The target was a DUF551 domain-containing protein from Escherichia.

Target sequence: MLQSQGNCIKDGWISCSERMPNDKQYVWCWGKSYGWTECDTFEGYYDWSRNKWWAVTDDGEEPASKVTHWMPLPEPPQEVK

Starting binder sequence: SSAESYRRLLIKIYFVLTAHRAIRQIRAEAKSGKISAKVAKKLIAKLKKTKAKYEAKIKKLLKEGKLDEAEKVLEEFWEWVKKHLA

The predicted pose of the binder on its target:
């Protein structure tokens, strides 16, 4: 389904009000920050033990605010290991 | 179009993940003792410098609508990470 039922904003995005990711699962987040678009997106995870979102940065994790939507990370490109 | 917008989003996602996964790997190797903390810090600093250069180039190409070129630059960054960082 294109996630057109309920309050999903766009294809592929999951609303936090409908479903949260697994504990500490790395996901792609939609929230506030500087970014490449008007709406900023970034890698993050939800920490169920602290009930907080964390944004992953080059320097570590920082608290993320106002994450409203998320999506599973796409699979990495295939290559021979 | 929405397909183009999704393609732009994927370029950003893969670029960011390439850097973050490399940093997590470097930190894991330092924690396990495969490399020293000093070596890990040096590798992360080199990655951050290189990431900044590739990021600027990709952002410019995306702004100019040159998605094929941006993807090629992303592949170059991916190859650089594989070669230099693990």
């Amino acid at each position: 389904m294109l996630q057109s039922q309920g309050n999903c904003i766009k294809d592929g995005w999951i609303s936090c009000s409908e479903r949260m990711p697994n504990d500490k699962q790395y996901v792609w987040c939609w929230g506030k920050s500087y970014g490449w678009t008007e709406c900023d997106t970034f890698e993050g995870y939800y920490d169920w033990s602290r009930n907080k979102w964390w944004a992953v940065t080059d320097d570590g994790e920082e608290p993320a605010s106002k994450v409203t939507h998320w999506m599973p990370l796409p699979e990495p490109p295939q290559e021979v290991k | 179009s929405s397909a183009e917008s999704y393609r732009r989003l994927l370029i950003k996602i893969y670029f960011v993940l390439t850097a973050h996964r490399a940093i997590r790997q470097i930190r894991a190797e330092a924690k396990s003792g495969k490399i020293s903390a000093k070596v890990a810090k040096k590798l992360i600093a080199k990655l951050k410098k290189t990431k900044a250069k590739y990021e600027a180039k990709i952002k410019k190409l995306l702004k100019e609508g040159k998605l094929d070129e941006a993807e090629k630059v992303l592949e170059e960054f991916w190859e650089w990470v594989k070669k230099h960082l693990a």

All structures were computer models, and every effect on binding was predicted from their interfaces rather than measured.

Trial 1 introduced His20Met and Ile23His, and predicted affinity fell sharply against the starting design, the initial reference. The variant could not be placed confidently on the target. Binder His20 had hydrogen-bonded to target Glu43 and Asp58, which methionine cannot reproduce, while binder Ile23 had rested against that same aspartate. Either change could have been responsible.

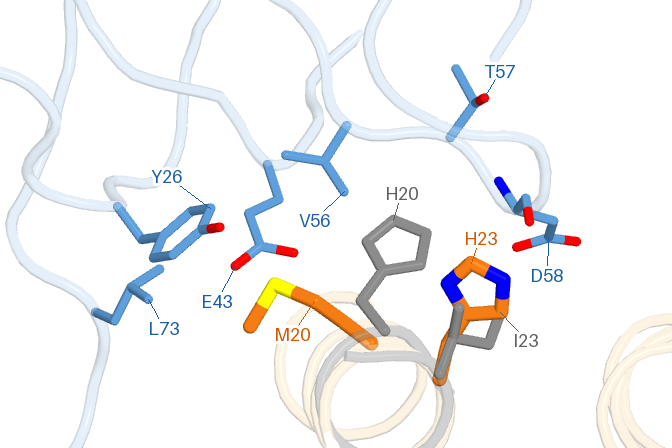
His20Met and Ile23His overlaid on the earlier pose, with old side chains gray, new ones orange, and target residues including Glu43 and Asp58 blue. Each close-up shows one of several predicted models, with close polar atoms joined by dashes; the discussion ignores those that don't recur across predictions.

With Leu10Asn, Leu17Phe and Leu62Ile, trial 2 was predicted to bind more weakly. Binder position 10 lost its contact with target Pro74, and the bulkier Phe17 kept target Leu73 but not Glu43. Binder residue 62 stayed off the interface. The pose shifted, suggesting that the original leucines at 10 and 17 fitted this surface better.

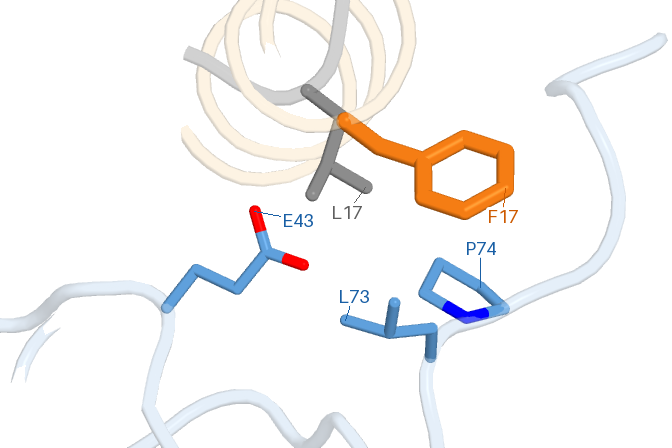
Leu17Phe with target Glu43, Leu73 and Pro74.

Trial 3 combined Leu9Lys, Arg24Ile and Ile58Trp, and predicted affinity decreased greatly. No reliable pose emerged. Binder Arg24 had lain against target Tyr26 and formed a salt bridge with target Glu43, a pairing impossible for isoleucine. That was the likeliest cost, since binder Leu9 had only grazed the target and binder Ile58 had no stable contact.

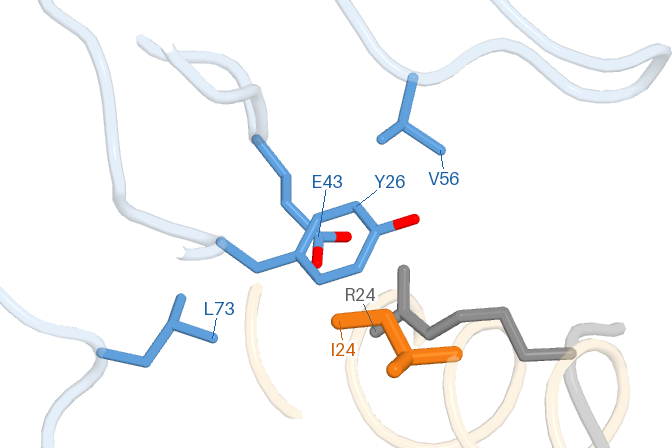
Arg24Ile with target Tyr26 and Glu43.

Ile13Lys, Arg27Gln and Glu55Leu made trial 4 a far weaker predicted binder, again of uncertain placement. Of the three original residues, only Ile13 had been firmly engaged, against target Trp28 and Pro74. Burying a charge against those nonpolar rings was probably costly.

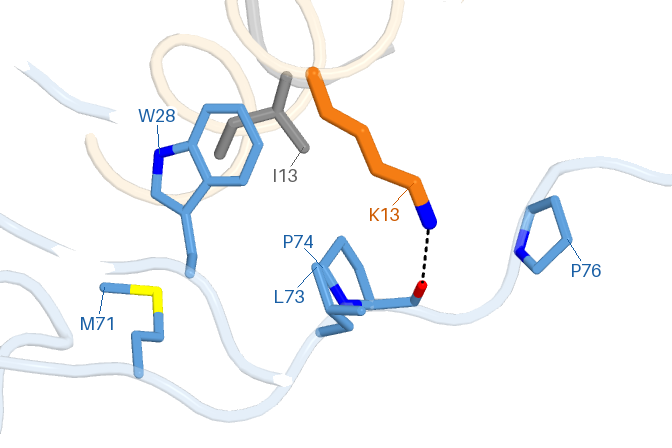
Ile13Lys with target Trp28 and Pro74.

In trial 5, Lys12Tyr and Ile58Leu left predicted affinity essentially unchanged, and the reference was kept. Binder Tyr12 still lay against target Trp28, but gave up the lysine's salt bridge to target Asp40 and hydrogen bonds to target Thr41. Binder residue 58 remained uninvolved. Those polar bonds were apparently dispensable, or offset by aromatic packing.

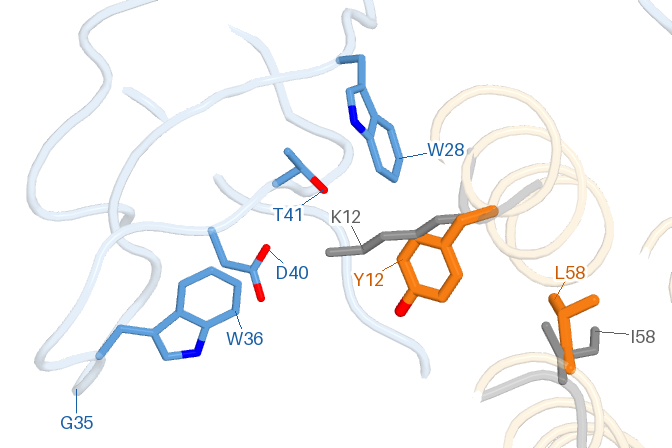
Lys12Tyr and Ile58Leu with target Trp28, Asp40 and Thr41.

Trial 6 paired Lys51Leu with Glu55Lys and was predicted to bind much more weakly. Binder Lys51 had formed a salt bridge with target Asp58, whereas the leucine made no lasting contact. The new Lys55 reached target Trp36, but that seemed a poor exchange for a charge pair on this acidic loop.

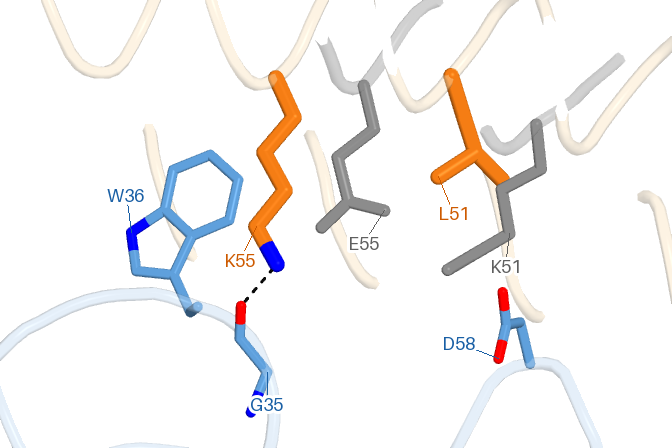
Lys51Leu and Glu55Lys with target Trp36 and Asp58.

Trial 7 made Tyr6Lys and Glu75Gln, and predicted affinity increased. Binder residue 6 had no persistent contact before or after, while the new Gln75 settled against target Val80. Both mutations also made the binder more positive, which may have suited the acidic target. Both were carried into the new reference.

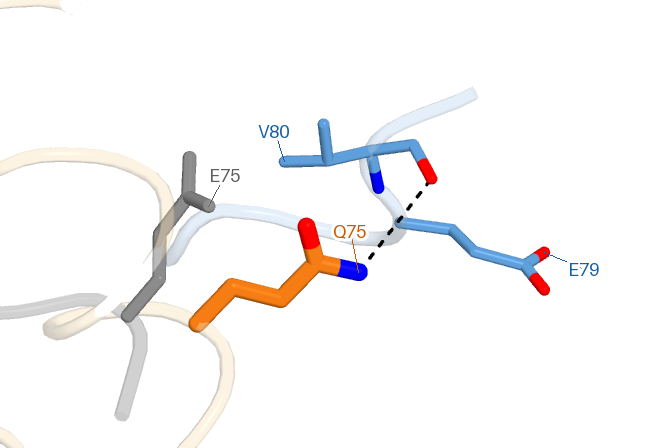
Glu75Gln with target Glu79 and Val80.

Lys6Leu, Arg21Tyr and Lys48Arg, in trial 8, brought a steep drop in predicted affinity, and no dependable pose was found. Binder Arg21 had skimmed target Leu73, Pro74 and Pro76, and binder Lys48 had formed a salt bridge with target Asp59. Arginine preserved that charge, but the other mutations removed two positive charges. The contacts did not single out a cause.

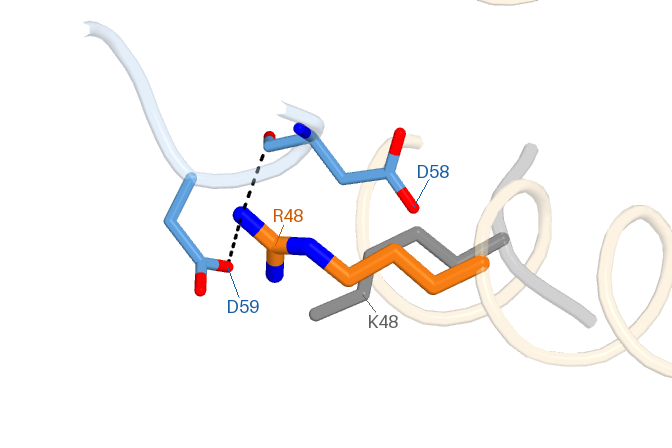
Lys48Arg with target Asp58 and Asp59.

Trial 9 carried Ile13His, Arg24Leu and Lys48Thr, and was predicted to bind far more weakly. Its position on the target was unresolved. The mutations placed a polar ring where isoleucine had met target Trp28 and Pro74, and removed the binder's charged partners for target Glu43 and Asp59. Any of these could have mattered.

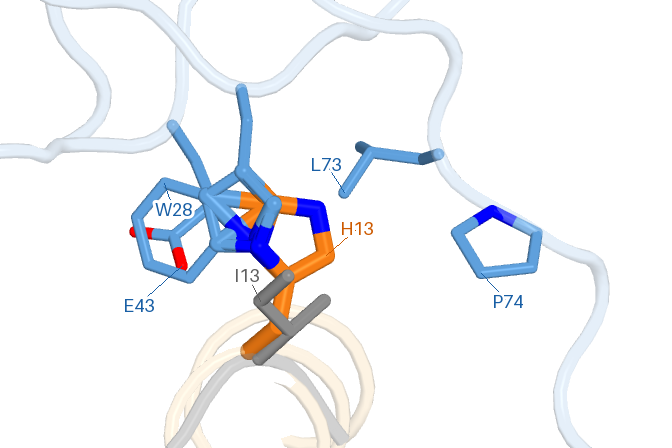
Ile13His with target Trp28, Glu43 and Pro74.

With Lys12Tyr, Tyr14Gln and Ile58Phe, trial 10 was predicted to bind more tightly. Binder Tyr12 again kept only target Trp28. The slimmer Gln14 released target Pro76 but retained Pro74, Pro77 and a hydrogen bond to the Glu75 backbone. Binder Phe58 made no steady contact. Elsewhere, binder Arg21 gained a hydrogen bond to the target's Pro74 backbone, binder Trp78 met target Pro77, and binder Lys6 met target Asp11. The binder may have seated better along the proline-rich stretch, although no mutation could be credited alone. All three entered the reference.

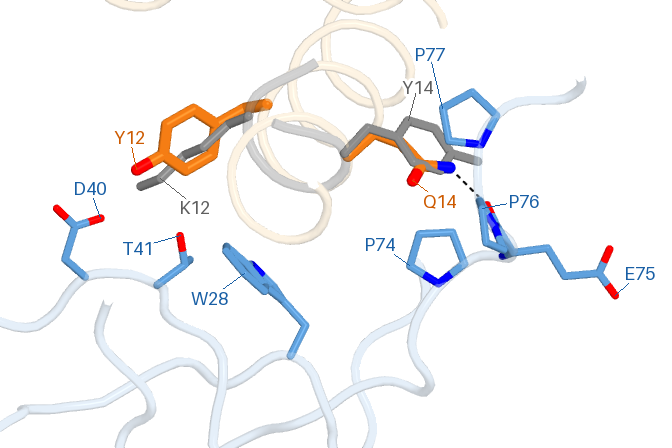
Tyr14Gln and Lys12Tyr with target Trp28, Asp40, Pro74 and Pro77.

Trial 11 tested His20Phe, Arg24Leu and Lys51Ala, and predicted affinity plunged. No convincing complex was modelled. Binder His20 and Arg24 had both bonded to target Glu43, and binder Lys51 to target Asp58. Nonpolar replacements probably left these carboxylates short of partners.

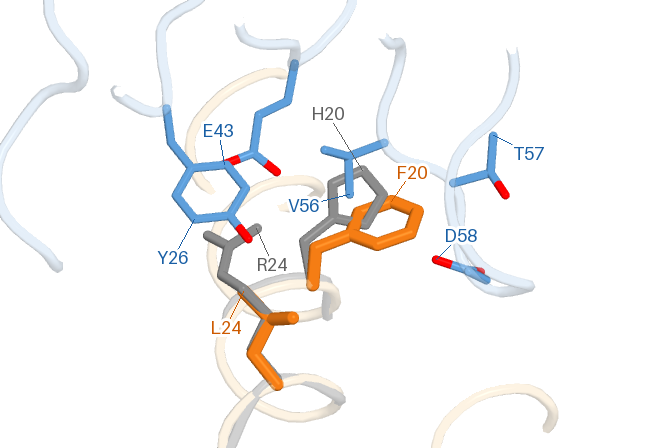
His20Phe and Arg24Leu overlaid on the earlier pose, with target Tyr26, Glu43 and Asp58.

Arg21Asn and Arg24Glu left trial 12 with much weaker predicted binding and an undetermined pose. Asparagine may have been too short to reach the target's Pro74 backbone as the arginine had. Glutamate at binder position 24 would have faced target Glu43, likely turning attraction into repulsion.

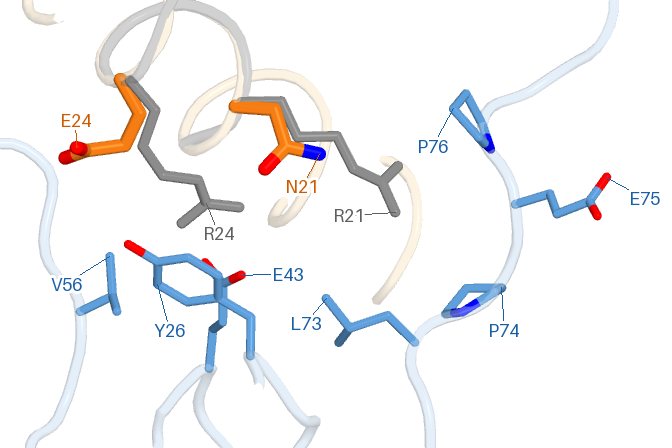
Arg21Asn and Arg24Glu overlaid on the earlier pose, with target Glu43, Pro74 and Pro76.

For trial 13, with Leu10Phe, Ala19Arg and Arg24Gln, predicted affinity decreased substantially. Binder Phe10 kept target Pro74, and binder Arg19 added a salt bridge to target Asp58. However, binder Gln24 lost the bridge to target Glu43 and only brushed target Tyr26 and Val56. Binder Arg21 paired with that glutamate instead, while binder Gln14 and Leu17 came off target Pro74. The new charge pairs apparently could not replace the original arrangement.

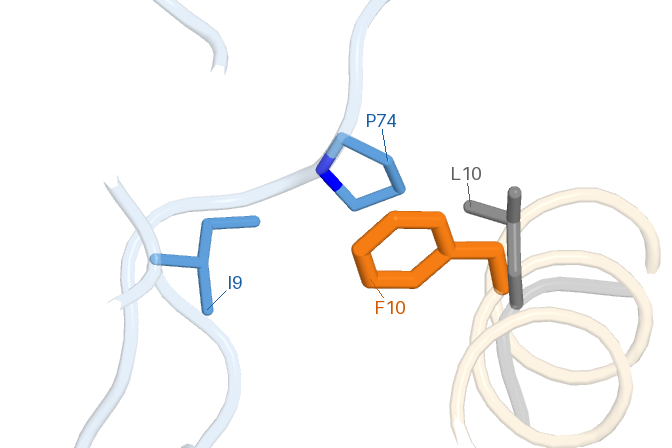
Leu10Phe with target Ile9 and Pro74.

Trial 14 brought Gln14Trp, His20Arg and Trp78Arg, and was predicted to bind much more weakly. Binder Trp14 added contact with target Pro76, and binder Arg20 formed salt bridges with target Glu43 and Asp58. But binder Arg78 lost target Gln78 and Glu79, and binder Leu17 and Arg21 lost contacts with target Pro74. The larger residues at 14 and 20 may have gained contacts at their neighbors' expense.

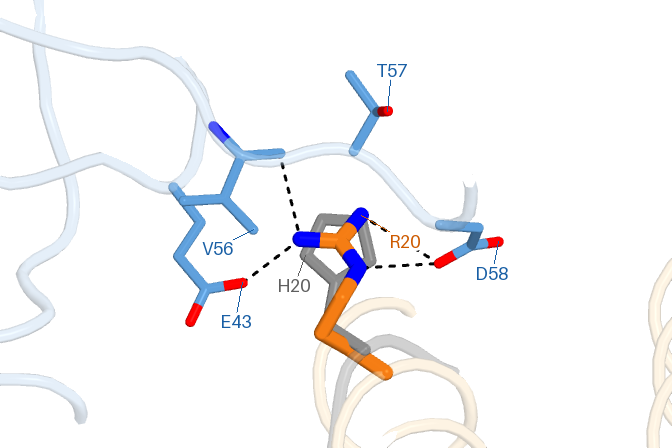
His20Arg with target Glu43, Val56, Thr57 and Asp58.

Val16Lys, Leu17Lys and Lys51Met came together in trial 15, where predicted affinity dropped heavily. The model gave no trustworthy placement. Binder Val16 and Leu17 had both covered target Trp28, with the leucine also touching target Glu43, Leu73 and Pro74. Two charges probably disrupted this largely hydrophobic patch, and methionine could not maintain the salt bridge to target Asp58.

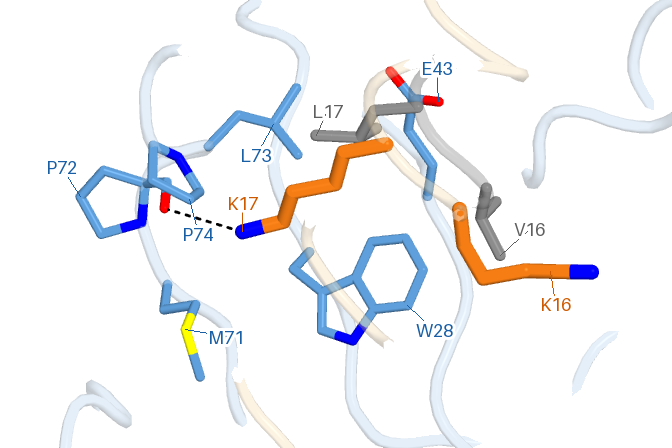
Leu17Lys and Val16Lys with target Trp28, Leu73 and Pro74.

Trial 16, with Glu79Asn and His84Asn, was predicted to bind about as well as the reference, and neither mutation was kept. Both sites, in the binder's third helix, lacked stable target contacts before and after, consistent with the neutral result.

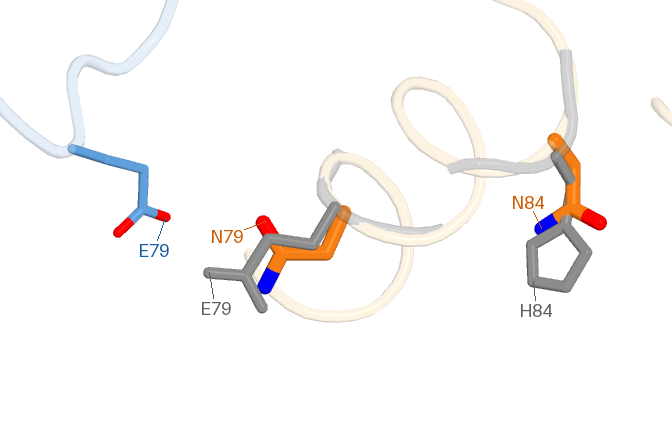
Binder mutations Glu79Asn and His84Asn with the target's own Glu79.

In trial 17, Gln14Ala and Leu17Gly greatly reduced predicted affinity. Binder Ala14 lost the hydrogen bond to the target's Glu75 backbone and scarcely reached target Pro74. Binder Gly17 gave up target Trp28, Leu73 and Pro74. The truncations probably hollowed out the interface, and glycine may also have loosened the first helix.

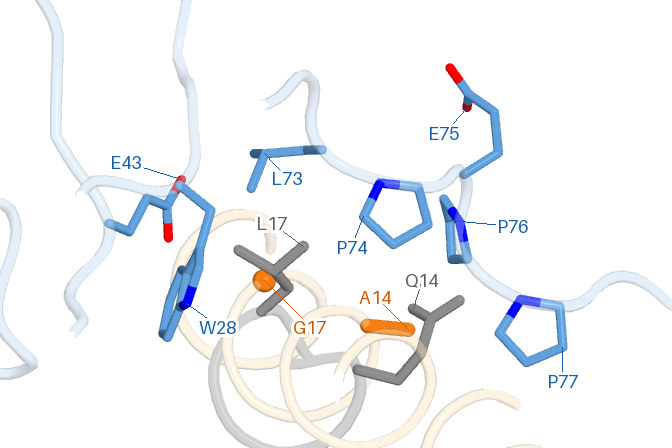
Gln14Ala and Leu17Gly with target Trp28, Leu73, Pro74 and Glu75.

Trial 18 combined Arg21Val, Arg27Gln and Lys82Leu, and was predicted to bind more weakly. None of the replacements held a target contact. Binder position 21 lost its backbone hydrogen bond to target Pro74 and its packing against target Pro76, while position 82 lost a salt bridge to target Glu79. Binder Arg27 had been marginal, though shedding three positive charges may itself have hurt.

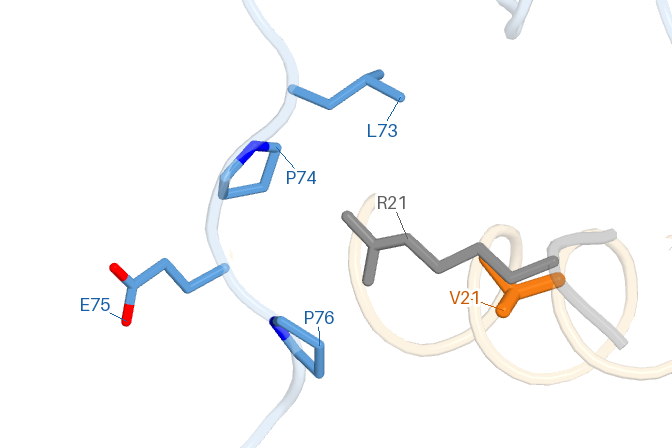
Arg21Val with target Pro74 and Pro76.

With Ile13Phe and Lys48Thr in trial 19, predicted affinity decreased sharply. Binder Phe13 kept target Trp28 and reached Thr41 and Met71, but left Pro74, and neighboring binder Tyr12 came off the tryptophan. Binder Thr48 lost both target Asp58 and Asp59. An oversized ring, the missing salt bridge, or both could explain the result.

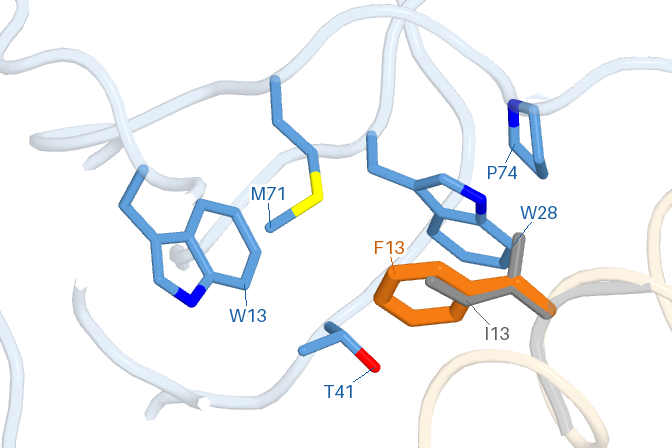
Ile13Phe with target Trp28, Thr41, Met71 and Pro74.

The best design was the reference from trial 10, carrying Tyr6Lys, Lys12Tyr, Tyr14Gln, Ile58Phe and Glu75Gln. It was predicted to bind more tightly than the starting design, with a confidently modelled interface.

Final binder sequence: SSAESKRRLLIYIQFVLTAHRAIRQIRAEAKSGKISAKVAKKLIAKLKKTKAKYEAKFKKLLKEGKLDEAEKVLQEFWEWVKKHLA

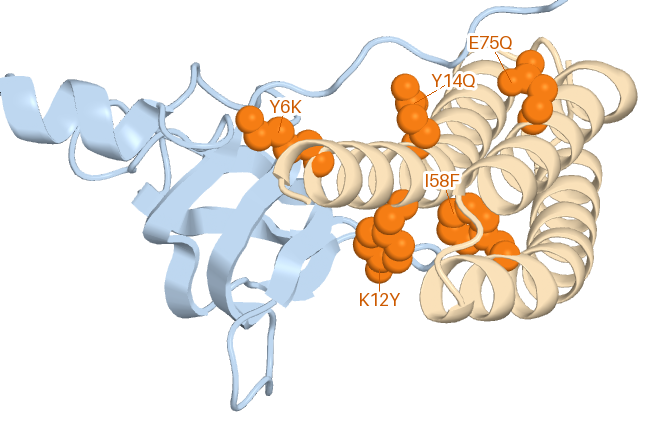
The final complex, with the target pale blue, the binder pale orange, and side chains that differ from the start as orange spheres.

Because every trial changed several residues, the preferences at individual positions were inferences. The predictions favored medium-sized aliphatic side chains at binder positions 10, 13, 16 and 17, covering target Trp28, Leu73 and Pro74. Variants with polar, charged or aromatic residues there, or glycine at 17, all fared worse. Binder position 12 accepted lysine or tyrosine against the tryptophan.

Around that core, the predictions favored binder His20 and Arg24 facing target Glu43, and binder Lys48 and Lys51 facing target Asp59 and Asp58, respectively. Every variant that changed one of these four had much lower predicted affinity, even where arginine supplied a positive charge. Along target Pro74 to Glu79, the best design used Gln14 and Arg21 for backbone hydrogen bonds, Trp78 for packing and Lys82 for a salt bridge. Overall, the predictions favored preserving this close hydrophobic fit and its charged border, and avoiding buried charges, cavities, or added bulk that displaced existing contacts.